# Nanobody design against pyridoxamine 5'-phosphate oxidase

The target was pyridoxamine 5'-phosphate oxidase from Actinomycetes.

Target sequence: MATWAEFTAEQPDMAAFVESRFAADRHALIATLRRDGAPRISGVEPDFLDGELWAGMMPNSLKSRDLRRDSRFALHCMSTTASMTEAGDAKISGTAEFWNNKDDYLKNLFDRTGWQPEPEEIDLFRFDVTEVVQITVEGDEMAVLSWHEGKGTRRVSKK

Starting nanobody, numbered sequentially along the chain: QVQLQESGGGLVQAGGSLRLSCAASGHIFSLDDSGWFRQAPGKEREFVGAINYLGFLKSYADSVKDRFTISRDNAKNTVYLEMNNLKPEDTAVYYCAAPDRNGKLVYVEENMSYWGQGTQVTVSS

Folding the sequences together gives this model.
């Protein structure tokens, strides 16, 4: 497991691209695992705060219960256009840790957005990463950069 | 064209309740944060409260906290303002608003790009 900060130190350009894609539309998608192992896809708003990756969720929501049972997740940014060729895509996979001390997160949330939930009105997770994927279109090729913890980054180009 | 339409205003006695609705047409409102603002006669428009697009992050002006509740039904493209224990000072035209993108400060009127026509709420003593 790598923290987001450890990934960023290793791959600063890739981290900046990925952060820019999630900043372009705060709406993102998270995949979690149901009790029977079936996939669930839900909306989420990830936050990059003090070099770490966070998300607040509706308390006791299905995705929150999934993550507390099986911490594995995958995140996908939202497309801001009809085509990936204009902005590219970013994906993050890893494990989520349920976080009890919400004070710093909530202060930062208020300062950035004006949202002021009470601590019991949000379930908070910190995400650690095992895989990060960047997808861009460069000319007529699709470039896929994939980082895996302990294996570094590989680039594959496709037409 | 994007349009927001408020409804549910009216005359009510102090201590009473009203439920306002804000329905959207012309775009996918279920992806937008939404807020309520109000303007009393002779006063500037002020923030009342807001709700994020997923419906779980909320913010309220201090003057209405614990009396007003915001909710949304994204299947109906509608945001609601439940107003309880109304006071004469709640008398105002109430406006629904949404930004052109999420992530802006929700209590700042200038961050709102879409506005409804307003609905009058009058609280008699």
């Amino acid at each position: 497991m790598a923290t987001w900060a450890e990934f960023t130190a290793e791959q600063p350009d890739m981290a900046a691209f990925v952060e820019s894609r999630f900043a372009a539309d705060r709406h993102a998608l998270i995949a979690t695992l149901r009790r029977d192992g079936a996939p669930r896809i839900s909306g989420v708003e990830p936050d990059f705060l003090d070099g770490e990756l966070w998300a607040g969720m509706m308390p006791n929501s299905l995705k929150s219960r999934d993550l507390r049972r099986d911490s594995r997740f995958a995140l996908h940014c939202m497309s801001t256009t009809a085509s990936m060729t204009e902005a590219g895509d970013a994906k993050i996979s890893g494990t989520a840790e349920f976080w009890n001390n919400k004070d710093d997160y909530l202060k930062n949330l208020f300062d950035r957005t004006g949202w002021q939930p009470e601590p019991e009105e949000i379930d908070l997770f910190r995400f650690d990463v095992t895989e990060v994927v960047q997808i861009t279109v460069e000319g007529d090729e699709m470039a896929v950069l994939s980082w895996h913890e302990g294996k570094g980054t590989r680039r594959v180009s496709k037409k | 064209q994007v349009q927001l339409q408020e409804s549910g205003g009216g005359l009510v006695q102090a201590g009473g309740s009203l439920r306002l609705s804000c329905a959207a047409s012309g775009h996918i409102f279920s992806l937008d944060d939404s807020g309520w603002f109000r303007q009393a006669p002779g006063k500037e428009r002020e923030f009342v409260g807001a709700i994020n697009y997923l419906g779980f992050l909320k913010s309220y002006a201090d003057s209405v906290k614990d009396r007003f509740t915001i909710s949304r039904d994204n299947a109906k493209n509608t945001v609601y303002l439940e107003m309880n224990n109304l006071k004469p000072e709640d008398t105002a035209v109430y406006y629904c608003a949404a930004p052109d993108r999420n992530g802006k400060l929700v209590y700042v009127e200038e961050n709102m790009s879409y506005w409804g026509q307003g609905t009058q709420v009058t609280v008699s003593s």

All structures and binding outcomes described here were computed, and none was measured.

## CDR2 and its neighbors

The first candidate carried Tyr53Asn/Lys58Trp, both in the binder's CDR2. Tyr53 had rested against target His27 and Glu45, and Lys58 had formed a backbone-to-backbone hydrogen bond with target Gln116. Predicted affinity fell, so the starting design remained the baseline. No reliable pose emerged. Losing the tyrosine ring may have cost packing, but the bulky tryptophan could also have been responsible.

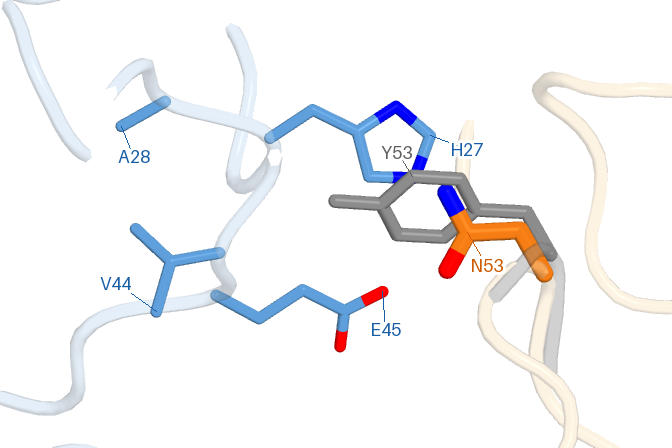
Tyr53Asn near target His27 and Glu45, with the old side chain gray, the new one orange and target residues blue. The close-ups each come from a single predicted structure, whose polar contacts are dashed; a bond that most other predictions lack is treated as absent in the text.

Ile51Thr/Lys58Gln changed the same lysine and a CDR2 residue that only grazed target Trp115. This candidate ranked worse and could not be placed with confidence. The original contacts offered little explanation, since glutamine can make the same backbone bond as lysine.

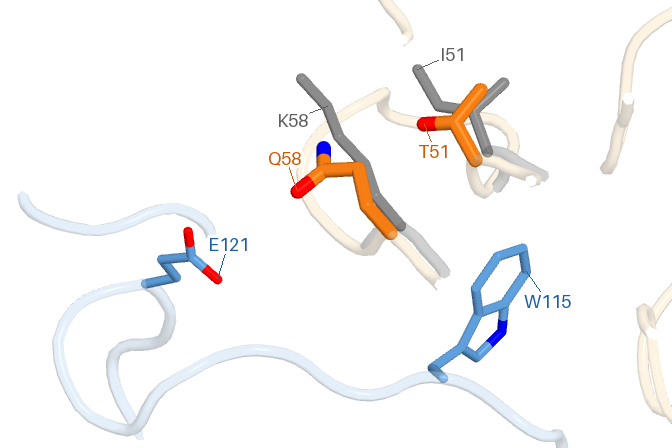
Ile51Thr/Lys58Gln with target Trp115 and Glu121.

In Leu57Gln/Lys104Thr, the CDR2 leucine had packed against target Trp115 and Pro117, while the CDR3 lysine had brushed target Thr113. The calculation disfavored the pair and left the pose uncertain. A polar amide plausibly suited those two rings less well than leucine did.

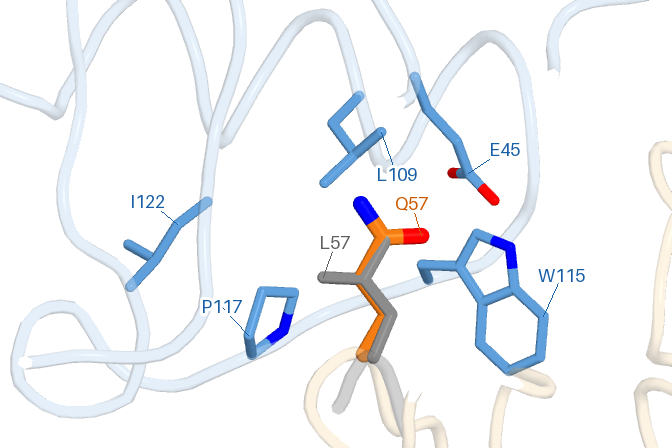
Leu57Gln near target Trp115 and Pro117.

Tyr53His/Phe56Ile altered two CDR2 aromatics. Tyr53 had lain against target His27 and Glu45, and Phe56 against target Gly56, Met57, Met58 and Ile122. Predicted affinity was lower, with no dependable pose. Both side chains became smaller, so either might have left its patch poorly covered.

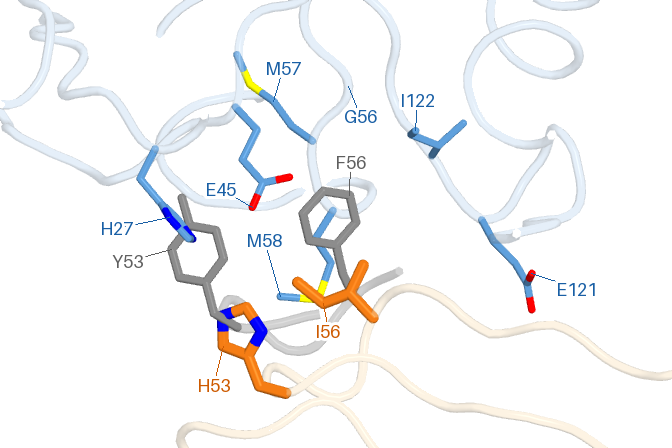
Tyr53His/Phe56Ile with target His27, Glu45, Met57, Met58 and Ile122.

Leu57Ile/Leu105Tyr replaced the leucine on target Trp115 and Pro117, along with a CDR3 leucine on target Thr113. It ranked worse, and its placement was unresolved. Isoleucine is as hydrophobic as leucine but branches nearer the backbone, so shape may have mattered, as may the tyrosine's bulk.

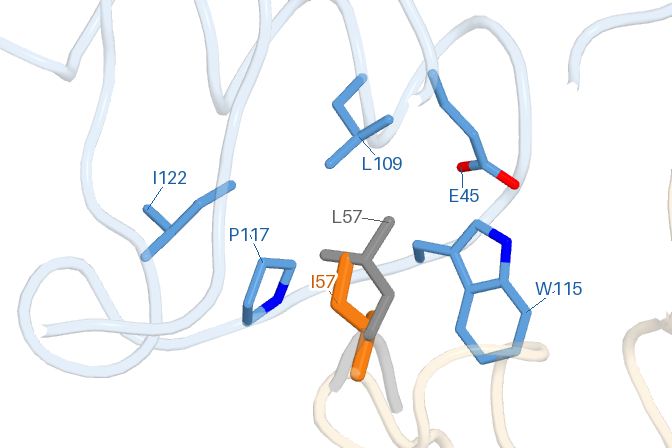
Leu57Ile beside target Trp115 and Pro117.

## The target's Arg26–His27 loop

Asn102Tyr/Gly103Phe put two rings into CDR3. Asn102 had packed against target His27 and hydrogen-bonded to it, while Gly103 had made glancing contact with target Arg26 and Arg112. Predicted affinity was essentially unchanged, and the baseline stayed.

Tyr102 only skimmed target Asp25 and Thr80, but Phe103 reached target Trp115. Salt bridges appeared from binder Asp33 to target Arg26 and from binder Arg101 to target Asp25, while binder Leu31 lost its backbone bond to His27. The gains and losses apparently canceled.

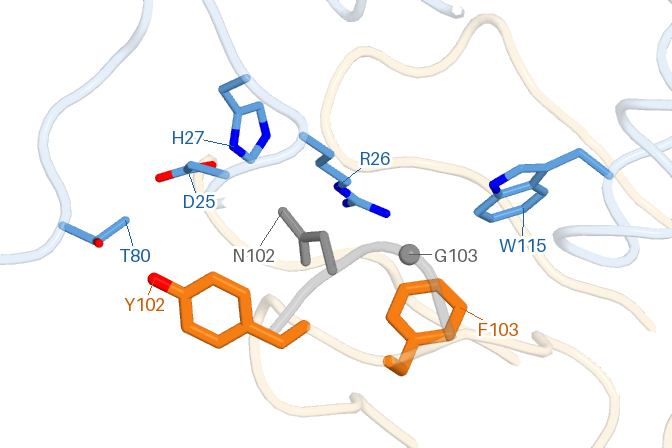
Asn102Tyr/Gly103Phe with target Asp25, Arg26, His27, Thr80 and Trp115.

## The methionine patch and the helix ending at target Thr113

Phe56Arg/Leu105Ile changed the binder residues lying on the target's Met57–Met58 patch and on its Thr113, respectively. Predicted affinity dropped, and the model settled on no trustworthy pose. A charged group on a largely nonpolar patch was a likely liability, though it was not tested alone.

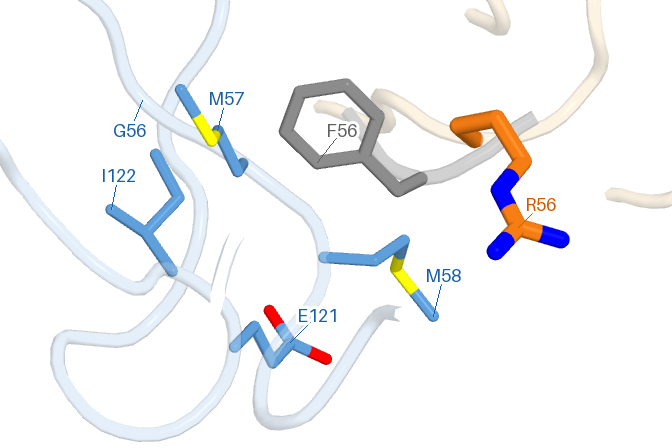
Phe56Arg near target Met57, Met58 and Ile122.

Ala50Gly/Phe56Ser trimmed two CDR2 side chains, the alanine from target Trp115 and the phenylalanine from the methionine patch. The result ranked worse, without a credible pose. Both replacements removed nonpolar surface, which probably weakened packing.

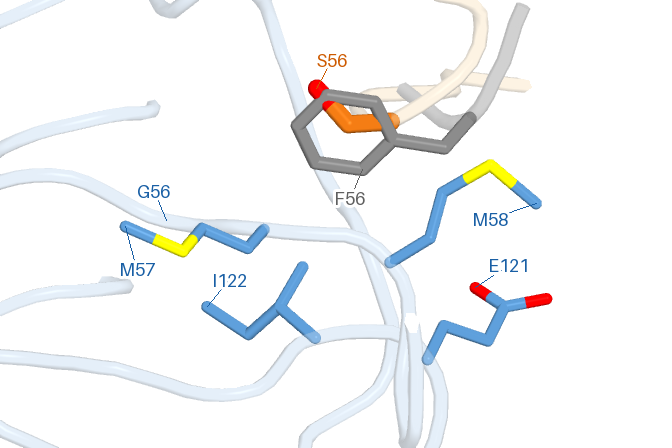
Phe56Ser near target Met57, Met58 and Ile122.

Leu54Glu/Leu105Arg exchanged two leucines for charged residues. Leu54 in CDR2 had only grazed target Gly43, Val44 and Met58, and Leu105 had packed on target Thr113. Predicted affinity rose, and this candidate became the baseline.

Glu54 formed a salt bridge with target Lys63. Arg105 kept the Thr113 contact and added a hydrogen bond to the backbone of target Asp111. Helix ends often expose carbonyl oxygens, which arginine can reach while its long stem still packs. Either new polar contact could have supplied the gain.

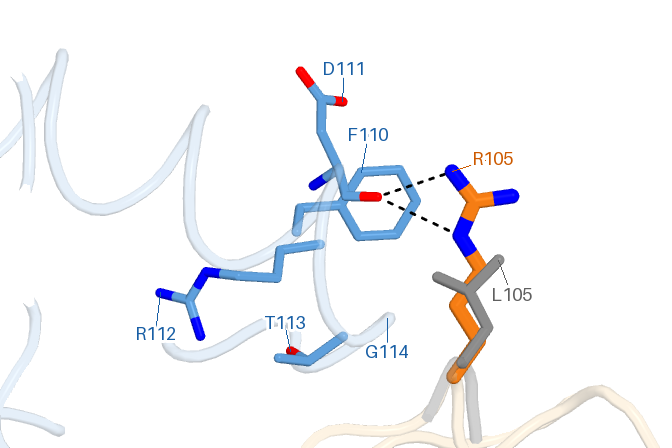
Leu105Arg beside target Asp111, Arg112 and Thr113.

Ala50Phe/Phe56Leu, made on this new baseline, enlarged the residue against target Trp115 and shrank the one on the methionine patch. Predicted affinity fell sharply, and no convincing pose was found. A ring might have crowded Trp115 where a methyl group had fitted, and leucine might have covered the patch less fully.

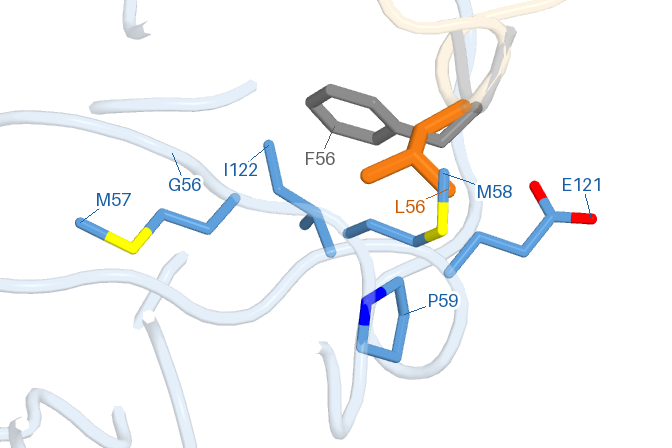
Phe56Leu overlaid on the earlier design's pose, near target Met57, Met58, Pro59 and Ile122.

## CDR3 and the target's helix ends

Gly103Glu/Tyr107Arg changed a glycine in faint contact with target Arg26 and a tyrosine resting on target Gly114. The calculation strongly favored this candidate, and both replacements were carried forward.

The binder shifted its pose. Arg107 hydrogen-bonded to the backbone of target Phe110 and Asp111 and packed against target Arg112 and Thr113, whereas Glu103 had no persistent partner. Binder Asp33 gained a salt bridge to target Arg26, and binder Val108 gained a backbone bond to Thr113 and packing on Gly114. Binder Tyr53 left target Glu45, and binder Val106 left target Trp115. Capping of the helix end by arginine was an appealing explanation, but Glu103 might also have contributed by reshaping the loop.

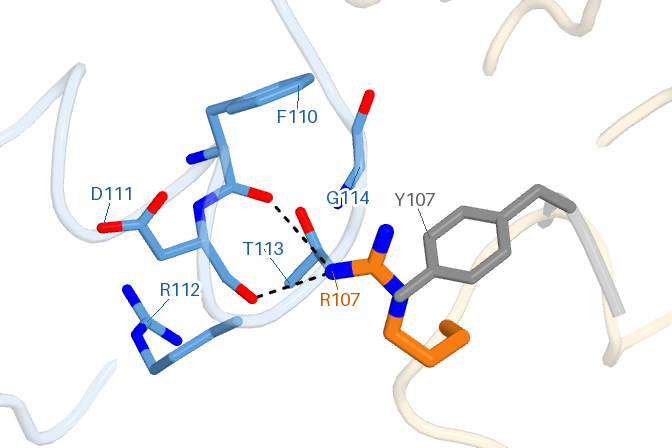
Tyr107Arg with target Phe110 through Gly114, the old binder overlaid on the new pose.

Lys104Arg/Met112Tyr involved two more CDR3 positions. The lysine now lay against target Ala24, and the methionine had no lasting target contact. This candidate ranked better and took over as the baseline.

Arg104 hydrogen-bonded to the backbone of target Ala23 and packed on target Arg26, while binder Tyr112 still had no steady partner. Binder Arg101 gained a hydrogen bond through its backbone to Arg26, and binder Asn102 bonded to the backbone of Ala24 and Arg26. In exchange, binder Arg107 lost its contacts with target Asp111 and Thr113, and binder Val108 lost its bond to Thr113. CDR3 seemed to benefit from a closer fit along target residues 23–26, although an indirect effect of Tyr112 could not be excluded.

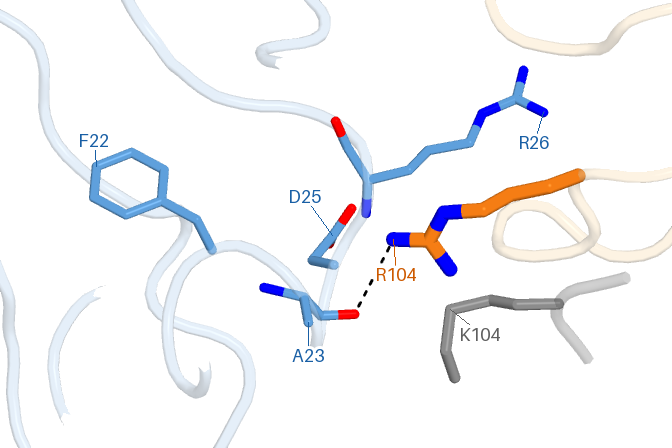
Lys104Arg near target Ala23 and Arg26, the old binder overlaid on the new pose.

## Around target Trp115 and His27

Asp33Thr/Leu57Gln changed two binder residues that packed on target Trp115. Asp33 in CDR1 had also paired with target Arg26, and Leu57 had also touched target Pro117. Predicted affinity was lower.

Both new residues still met Trp115, and Gln57 hydrogen-bonded to it, but the Pro117 contact disappeared. Binder Asp32 took over the Arg26 salt bridge and bonded to target His27, at the price of approaching the like-charged target Glu45. Binder Tyr53 lost its packing on His27. The new polar contacts apparently did not repay the lost packing and added repulsion.

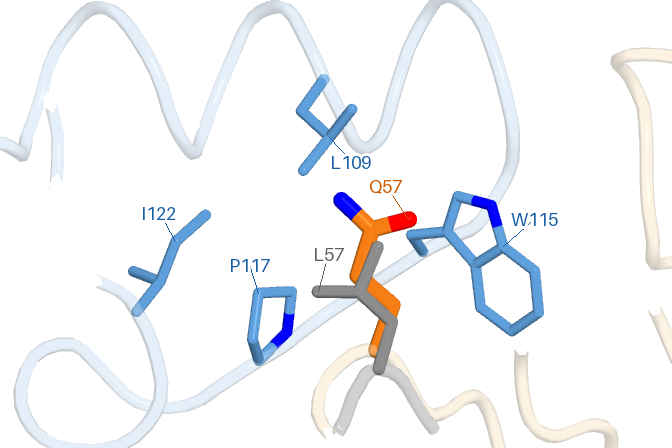
Leu57Gln with target Leu109, Trp115, Pro117 and Ile122.

Tyr53Phe/Leu57Phe removed the hydroxyl from the ring on target His27 and enlarged the leucine on target Trp115 and Pro117. It ranked far worse.

Phe53 stayed on His27. Phe57 kept the leucine's partners and added target Leu109 and Ile122, while binder Phe56 lost Ile122. The larger ring may have displaced its neighbor, though the missing hydroxyl could also have mattered. Touching more residues did not guarantee a higher predicted affinity.

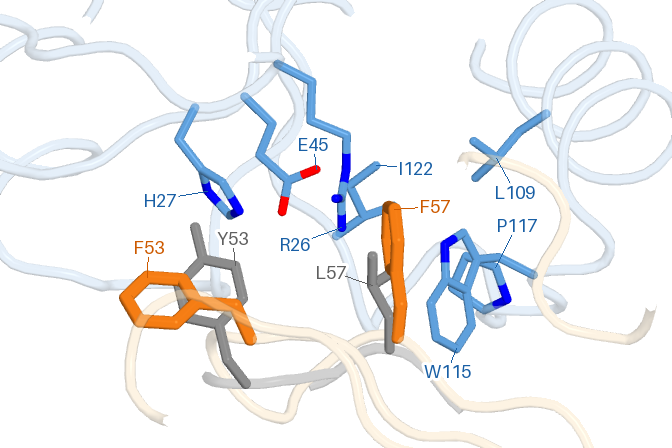
Tyr53Phe/Leu57Phe with target His27, Leu109, Trp115, Pro117 and Ile122.

In Phe56His/Arg101Trp, the phenylalanine had covered target Met57, Met58, Pro59 and Ile122. The CDR3 arginine had formed a salt bridge with target Asp25, bonded through its backbone to target Arg26 and packed on target His27. Predicted affinity fell steeply.

His56 kept most of the patch but lost Pro59. Trp101 retained the backbone bond and lay against Asp25 and His27, yet could form no salt bridge. The lost charge pair and the more polar ring at binder position 56 were both plausible causes.

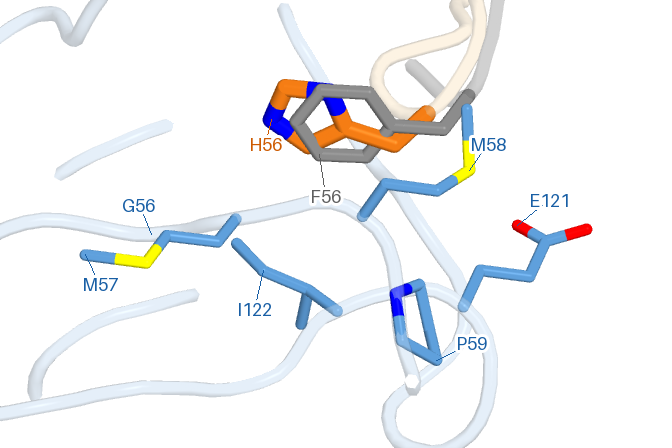
Phe56His near target Met57, Met58, Pro59 and Ile122.

## The outer and inner faces of CDR3

Glu109Leu/Ser113Ala changed two CDR3 residues with no steady contact with the target. The ranking hardly moved, and the baseline was retained. Neither new side chain found a lasting partner, which probably explained the indifference.

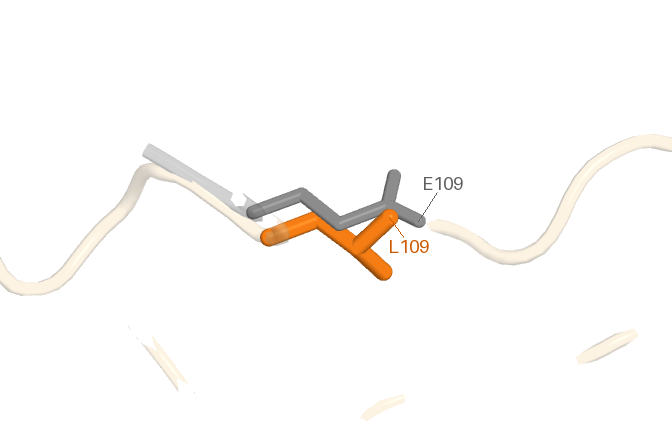
Glu109Leu, with no target residue close enough to be drawn.

Asn52Val/Arg101Gln replaced a CDR2 asparagine packed on target Trp115 and the arginine engaging target Asp25, Arg26 and His27. The calculation strongly disfavored it and gave no reliable pose. Like tryptophan, glutamine lacked the charge to pair with Asp25, which suggested a shared cause, although the valine's effect was not separated.

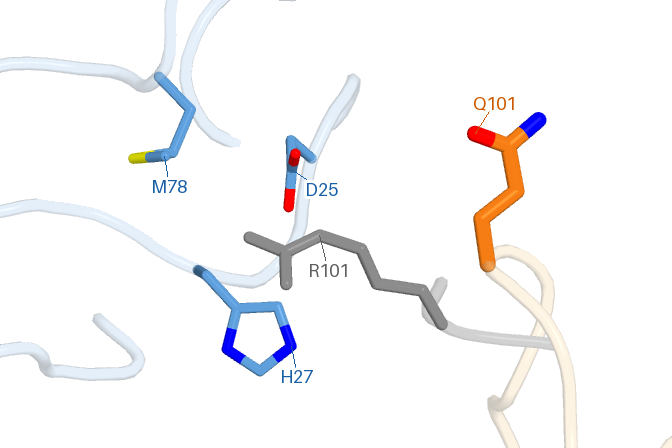
Arg101Gln overlaid on the earlier design's pose, near target Asp25, His27 and Met78.

## What the target wants from a binder

The best design carried Leu54Glu/Gly103Glu/Lys104Arg/Leu105Arg/Tyr107Arg/Met112Tyr. Its predicted affinity was far higher than that of the start, and its interface was modelled with confidence.

Final sequence: QVQLQESGGGLVQAGGSLRLSCAASGHIFSLDDSGWFRQAPGKEREFVGAINYEGFLKSYADSVKDRFTISRDNAKNTVYLEMNNLKPEDTAVYYCAAPDRNERRVRVEENYSYWGQGTQVTVSS

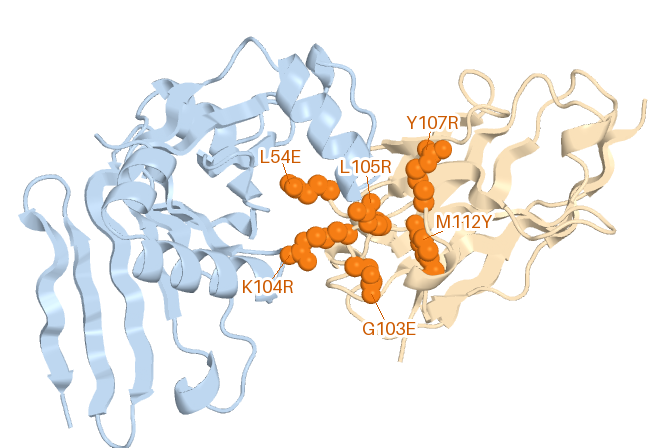
The final complex, with the target pale blue, the binder pale orange and side chains that differ from the start shown as orange spheres.

Because replacements came in pairs, the preferences at single positions remain inferences. The predictions favored keeping the binder's core intact: a small Ala50, Asn52 and an aliphatic Leu57 around target Trp115, Tyr53 on target His27, and Phe56 on the target's Met57, Met58, Pro59 and Ile122. Hydrogen bonds from binder Lys58, Ser59, Tyr60 and Val106 held the target's Thr113–Gln116 stretch.

Around that core, they favored complementary charges, with binder Asp33 facing target Arg26, binder Glu54 facing target Lys63 and binder Arg101 facing target Asp25. They also favored long hydrogen-bond donors at the target's helix ends, with binder Arg104 reaching the backbone of Ala23 and binder Arg105 that of Asp111 and Arg112. Binder Arg107 arrived with the largest predicted gain but ended up only packing on target Gly114, so its role was less certain.

The changes to avoid, on these predictions, were making binder position 56 smaller or more polar, altering the size, shape or polarity of Ala50, Tyr53 or Leu57, and removing the charge of Asp33 or Arg101.